A methionine at the very start of the target chain offered a flexible, greasy side chain at one end of the binding site, which continued along an exposed strand edge to a loop bearing a phenylalanine. The target was a leucine-rich repeat-containing protein from Hexamita inflata, possibly just one domain of it, and the binder was a 63-residue minibinder. All structures and changes in binding described here came from computation, with nothing measured at the bench.

Target sequence: MKVDMQQLTGRFDELTLNQCVLLNSGTEKLSCQQLNVFDCKLPLVSFSTNIFHKINCKSLKIQQCAVVDYLPLNLQELHVDNCEVKIKNKCQHLQKISLNYVNKIQQVDMSLLPNLLEITAQHSTRYDVAQHMQNVIKTRQKFQKMQQTNVKRSEKLIIKRDTKYQNLDELDDEFFYCFDVILDNFQGGVE

Starting binder: MSDDEFAIRIRRKGREIELEAIDSNDDEEASERMFSLLQAFLKENPDVKRLIIDSNSADITLR

Computed backbone of the complex, before any changes:
């Protein structure tokens, strides 16, 4: 069955596309809590998740589609089975990635996934990539824990930052931590 | 049923709708008609929260 993703609109708790040929790109007029895409194709080109980029989706499950690359902007969970993974866009809200039978994964720029909390991989050959991502996640969690502990002291450290360091490339962890906390406390006035 | 072999099945279970394509000849006009029927059905049933579009029924050549 051919499904015109541009004409598919509405709000669903769950939308499942199984063995469809997908035409055009989905729009922001489609919203779902869970999107399941199983063994779908594009008529003349290799499959790409870019067709879902504008859809308002919380959780995406992709199975037996060629490539996972451009993801919905509001995505919180990604579950991939037997696809190549090449995450190429910033996913501000993505918290969980689950990989199963993923043998081709491009090294992920972790700055694209600032709030990722968990990655799991099963039956996959690239555990080294998943382990690196998990190590970055653990490092972020340590930094966030330190930031929360020092929030009340950060206002006293503002003066130290302005007078002590002029070359930001050589800032130590204490100086950098105070810089970030001050900016966040003043309503994220970073522009 | 004619030799067109162009049909859909719409099943409703509570708030779930499942559309199955029963077109074994993979007619592109058939797919367009099925999608138009689905859109009309969804417009008349705004309480649907779970939609399944499945093309694997019968002798489908879409694969």
């Amino acid at each position: 069955m051919k499904v015109d993703m541009q004409q598919l609109t509405g709000r669903f708790d769950e939308l499942t596309l199984n063995q469809c040929v997908l035409l055009n790109s989905g729009t922001e007029k489609l919203s779902c809590q869970q999107l399941n895409v199983f063994d779908c194709k594009l008529p003349l080109v290799s499959f790409s998740t870019n067709i879902f980029h504008k859809i308002n989706c919380k959780s995406l499950k992709i199975q037996q589609c060629a490539v996972v690359d451009y993801l919905p902007l509001n995505l919180q969970e990604l579950h991939v089975d037997n696809c190549e993974v090449k995450i190429k866009n910033k996913c501000q809200h993505l918290q969980k990635i689950s990989l199963n039978y993923v043998n081709k994964i491009q090294q992920v720029d972790m700055s694209l996934l600032p709030n990722l909390l968990e990655i799991t991989a099963q039956h996959s050959t690239r555990y080294d990539v998943a382990q690196h991502m998990q190590n970055v996640i653990k490092t972020r969690q340590k930094f966030q824990k330190m930031q929360q502990t020092n929030v009340k002291r950060s206002e006293k450290l503002i003066i130290k930052r302005d007078t002590k360091y002029q070359n930001l490339d050589e800032l130590d962890d204490e100086f950098f931590y105070c810089f970030d906390v001050i900016l966040d406390n003043f309503q994220g006035g970073v522009e | 049923m004619s030799d067109d072999e162009f049909a859909i099945r719409i099943r409703r279970k509570g708030r779930e709708i499942e559309l199955e394509a029963i077109d074994s000849n993979d007619d592109e006009e058939a797919s367009e008609r099925m999608f138009s029927l689905l859109q009309a059905f969804l417009k008349e049933n705004p309480d649907v929260k779970r939609l399944i579009i499945d093309s694997n029924s019968a002798d489908i050549t879409l694969r």

In the starting model, the binder's third strand, Lys49 to Ile53, paired with the target's backbone between Asp13 and Asn18. The binder's first helix lay alongside, covering the target's Met1, Val3, Gln7 and Phe12, while its Glu28 formed a salt bridge with the target's Lys2. Each variant was made from the best design so far, called the working design, and compared with it.

The first variant carried L42F, in the binder's first helix, where Leu42 had rested against the target's Phe12. Predicted affinity fell sharply. The model no longer placed the binder with confidence, so no new contacts could be read. Two aromatic rings can pack well together, but this space probably suited the smaller, branched leucine better than a rigid ring. Leu42 was kept.

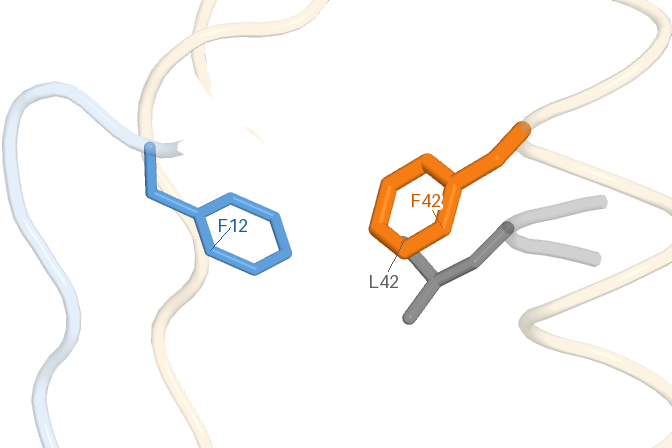
L42F beside the target's Phe12, with the old side chain in gray, the new one in orange and target residues in blue. Throughout, dashed lines are the polar contacts of just the one model drawn; the discussion ignores those that don't recur across predictions.

M34L changed another residue of that helix, Met34, which had packed against the target's Met1. Predicted affinity held about level. Leucine made the same contact, although the binder's pose shifted, suggesting that either hydrophobic side chain could cover the target's methionine. The mutation was not carried forward.

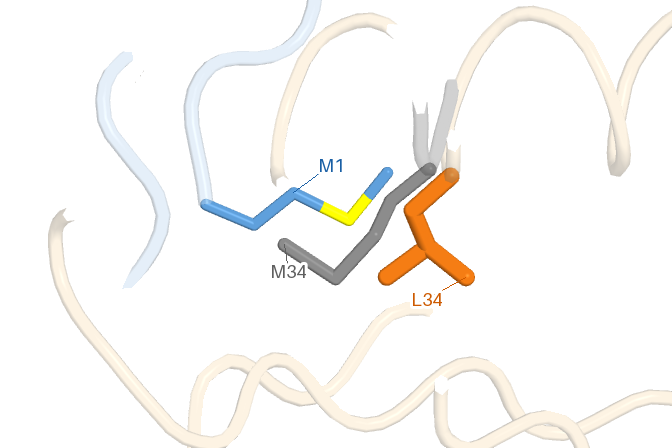
M34L next to the target's Met1.

On the binder's pairing strand, I52Y replaced an isoleucine that had leaned on the target's Thr16. This time predicted affinity fell, and no dependable pose emerged. Isoleucine branches close to the backbone and favors strands. Tyrosine is also comfortable in strands, so its greater bulk seemed the likelier problem. The working design retained Ile52.

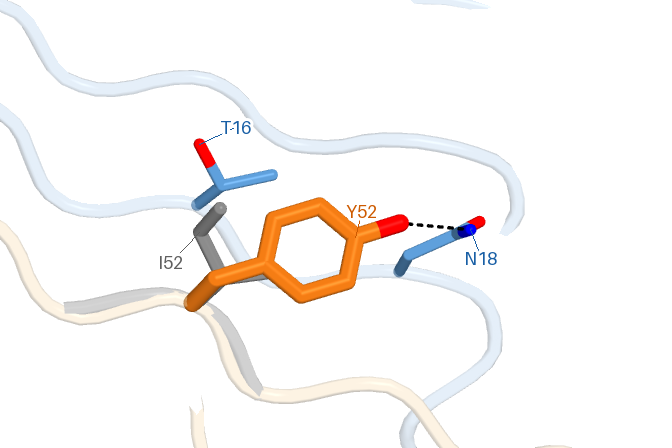
I52Y with the target's Thr16 and Asn18.

R63L altered the binder's C-terminal residue, an arginine that had no consistent contact with the target. There was no appreciable change in predicted affinity. The pose moved, but leucine found no steady partner either, which probably explained why trading a charge for a hydrophobic group mattered so little. Arg63 stayed.

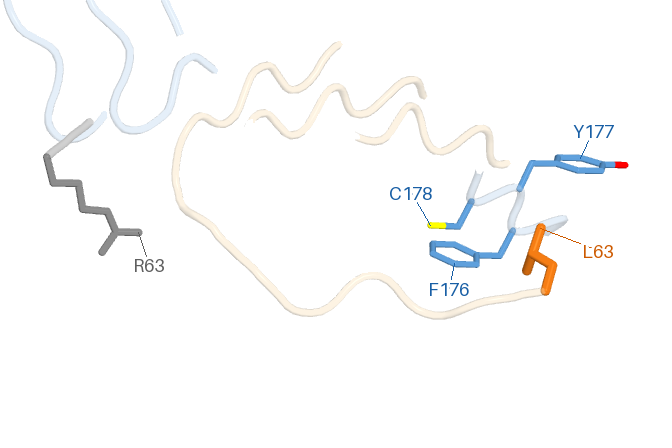
R63L, with the old binder laid onto the new pose and the target's Phe176, Tyr177 and Cys178 drawn.

S55F fell in the binder loop just past the pairing strand. Ser55 had hydrogen-bonded to the backbone of the target's Met1, packed against Met1 and Gln19, and shared a backbone hydrogen bond with Asn18. With phenylalanine there, predicted affinity dropped and the binder's placement became uncertain. A large ring without a hydroxyl probably could not stand in for a small polar residue so close to the target's backbone. The variant was set aside.

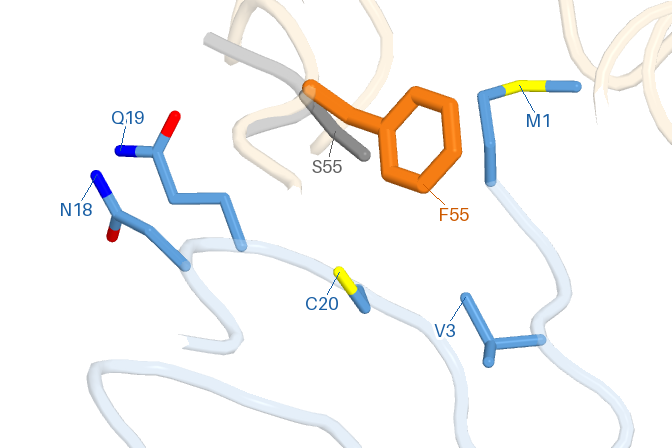
S55F among the target's Met1, Val3, Asn18, Gln19 and Cys20.

Back on the binder's first helix, Q39V replaced a glutamine that had hydrogen-bonded to the backbone of the target's Gln7. Predicted affinity rose. Valine only grazed Gln7, and the binder settled into a shifted pose. The hydrogen bond was evidently dispensable, and a shorter side chain may have let the helix sit more comfortably, though so light a contact did not by itself explain the gain. Q39V entered the working design.

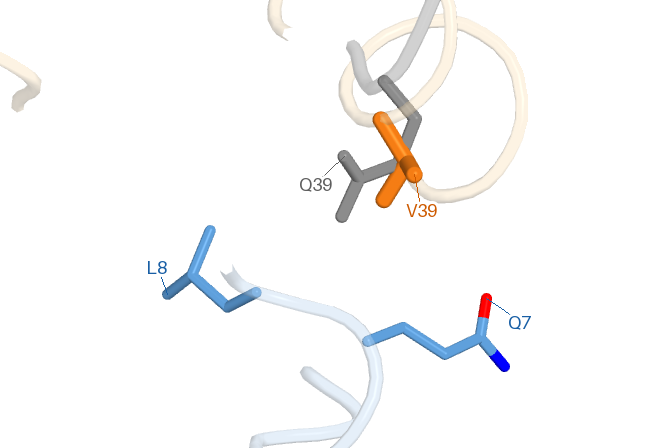
Q39V near the target's Gln7 and Leu8.

S55P came next. In the updated working design, the binder's Ser55 hydrogen-bonded to the backbones of the target's Met1, Asn18 and Gln19, and packed against Met1 and Gln19. The mutation brought a fall in predicted affinity. Proline touched Met1 and Cys20 in a shifted pose but made none of those hydrogen bonds. The binder's Asp23 also lost contact with the target's Met1, while its Glu16 moved away from the like-charged Asp13 of the target. Proline has neither a hydroxyl nor a backbone NH, and the lost bonds probably outweighed any relief of repulsion. Serine remained.

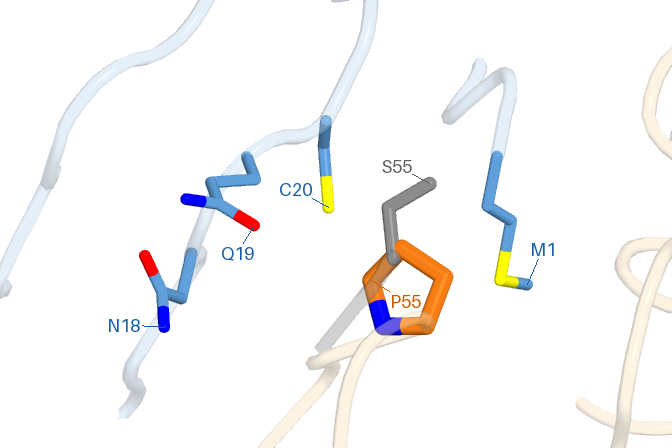
S55P with the target's Met1, Asn18, Gln19 and Cys20.

I53H changed the end of the binder's pairing strand. Ile53 had nestled among the target's Met1, Val3, Leu17 and Cys20, while its backbone bonded to Thr16 and Asn18. Predicted affinity fell steeply, and the model could not settle on a pose. Histidine's polar ring would have had few hydrogen-bond partners in that hydrophobic pocket, and a poor fit could also have disturbed the strand pairing. Ile53 was retained.

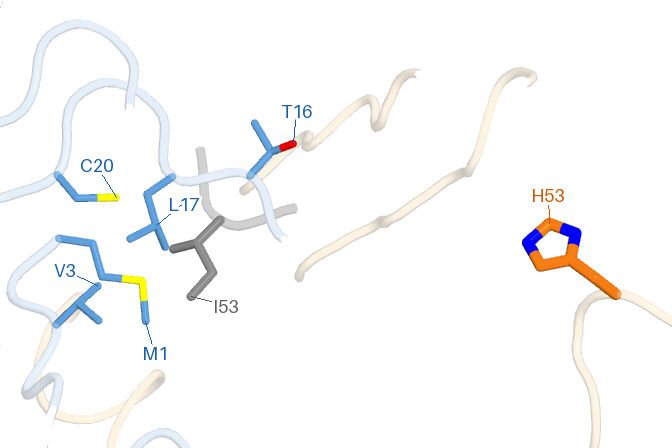
I53H laid onto the earlier design's pose, with the target's Met1, Val3, Thr16, Leu17 and Cys20.

S55L returned to the binder serine that bonded to the backbones of the target's Met1, Asn18 and Gln19. A large fall in predicted affinity followed, again without a reliable pose. Leucine, unlike proline, kept its backbone NH, so that group alone was not enough. Taken with the phenylalanine and proline variants, this suggested that the position needed serine's small size, its hydroxyl or both. The working design stayed as it was.

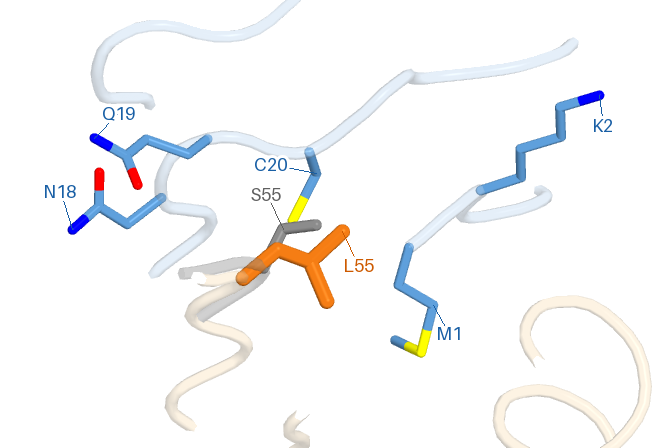
S55L surrounded by the target's Met1, Lys2, Asn18, Gln19 and Cys20.

D27P lay at the start of the binder's first helix, where Asp27 had no lasting contact with the target. Predicted affinity rose sharply. Proline made no steady contact either, but the pose shifted and a binder loop engaged the target's Arg11: Pro46 and Val48 formed backbone hydrogen bonds with it, and Asp47 formed a salt bridge. The binder's Glu16 left the like-charged Asp13 of the target. In exchange, the binder gave up the contact of Asp23 with the target's Met1 and the salt bridge from Arg50 to the target's Glu14.

Proline often fits the first turn of a helix, and it may have stiffened this one in a way that repositioned the binder. That link was only an inference, since the new bonds formed well away from the mutation. D27P joined Q39V in the working design.

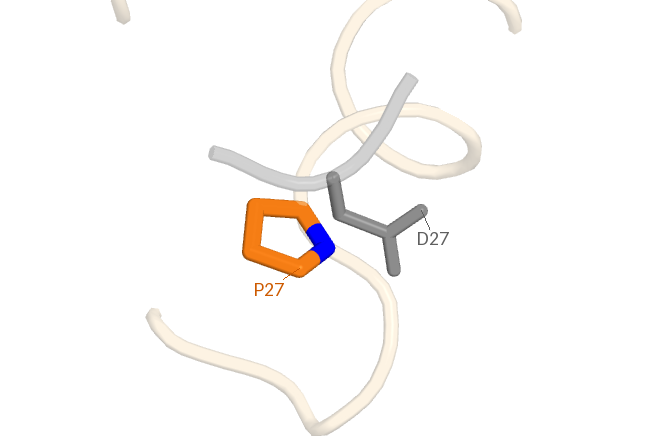
D27P, with no target residue close enough to be drawn.

S55P was then repeated in this new background, where the binder's Ser55 made a backbone hydrogen bond with the target's Met1. Predicted affinity fell a long way. Proline packed against Met1 and Gln19, but that bond was gone, as were the bonds from the binder's Pro46, Asp47 and Val48 to the target's Arg11. The binder's Arg50 regained its salt bridge with Glu14, and its Asp54 and Asn56 hydrogen-bonded to Asn18 and Gln19, respectively, without making up the loss. Proline's rigid ring probably distorted the loop enough to unsettle the far end of the interface. Ser55 was kept.

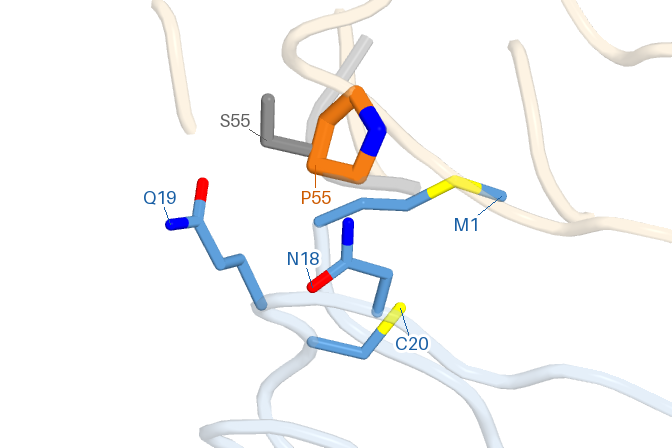
S55P in the D27P background, with the target's Met1, Asn18, Gln19 and Cys20.

M34L was also revisited, with the binder's Met34 still lying against the target's Met1. Predicted affinity was essentially unchanged. Leucine preserved the contact, supporting the idea that the two side chains were interchangeable here. Methionine stayed in place.

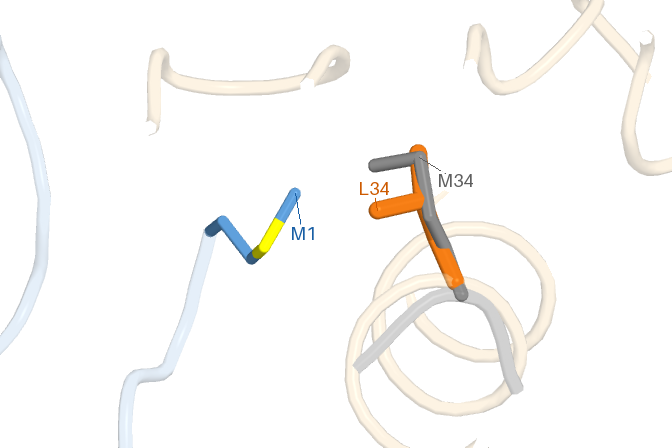
M34L in the D27P background, beside the target's Met1.

K13E reversed a charge on the binder's first strand, where Lys13 had no regular partner on the target. Predicted affinity stayed much the same. Glutamate likewise found no partner, and elsewhere the binder's Asp54 switched from packing against the target's Asn18 to hydrogen-bonding with it. The reversed charge was probably too remote to matter, and it was not adopted.

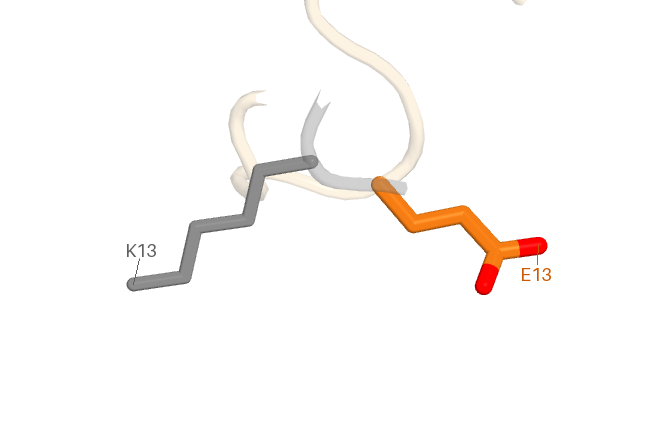
K13E, with the old binder laid onto the new pose and no target residue near enough to show.

S36E added a charge to the binder's first helix, at a serine that had made no steady target contact. The variant and the working design came out about even in predicted affinity. Glutamate also stayed clear of the target, and the binder's Asp54 lost its packing against the target's Asn18 at no evident cost. Although glutamate generally favors helices more than serine does, no benefit appeared, and Ser36 remained.

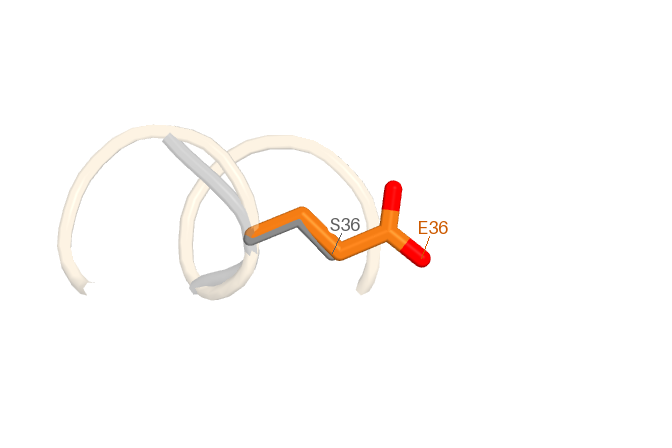
S36E, with no target residue within drawing range.

D59L placed a hydrophobic residue on the binder's fourth strand, where Asp59 had not consistently touched the target. Predicted affinity neither rose nor fell appreciably. Leucine did not engage the target either, presumably because the position lay outside the interface. The mutation was left out.

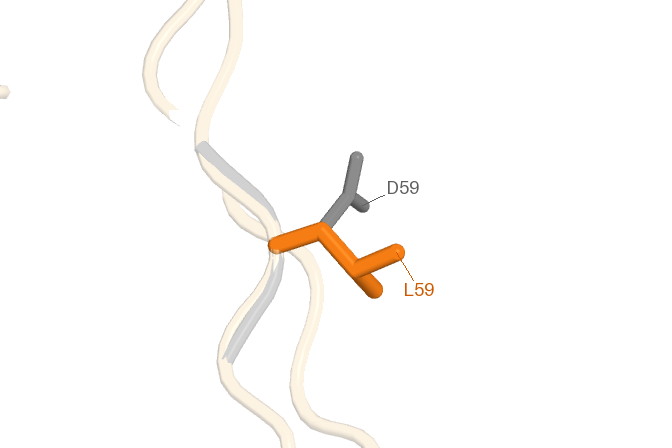
D59L, with no target residue close enough to appear.

The best design overall carried D27P/Q39V. Its predicted affinity was far above that of the starting binder, and its interface was modelled with confidence.

Final binder: MSDDEFAIRIRRKGREIELEAIDSNDPEEASERMFSLLVAFLKENPDVKRLIIDSNSADITLR

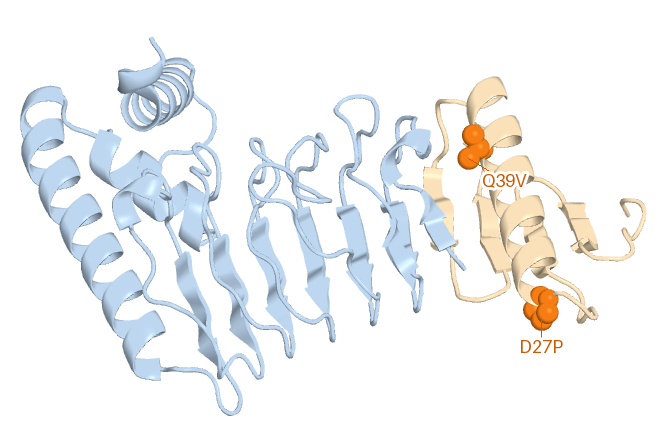
The whole final complex, with the target in pale blue, the binder in pale orange and the side chains that differ from the start as orange spheres.

For this target, the predictions favored a binder strand paired with the target's backbone from Asp13 to Asn18, extended by a loop that bonded to Arg11 through the backbone and an acidic side chain, Asp47. On that strand they favored branched hydrophobic residues: Leu51 against the target's Phe12 and Leu15, Ile52 against Thr16, and Ile53 in the pocket of Met1, Val3, Leu8, Leu17 and Cys20. Just beyond, they favored a small, polar serine at binder position 55, bonded to the backbone of the target's Met1.

On the binder's helix, the preferred pattern was proline at 27, methionine or leucine at 34 over the target's Met1, a compact valine at 39 against Gln7, and leucine at 42 against Phe12. The binder's Phe35, spanning Met1, Val3, Asp4 and Gln7, and its Glu28, paired with Lys2, also held the modelled interface, though neither was varied. The predictions argued against aromatic bulk at binder positions 42 and 52, histidine at 53, and large hydrophobic residues or proline at 55, while the charge changes tried away from the interface made little difference.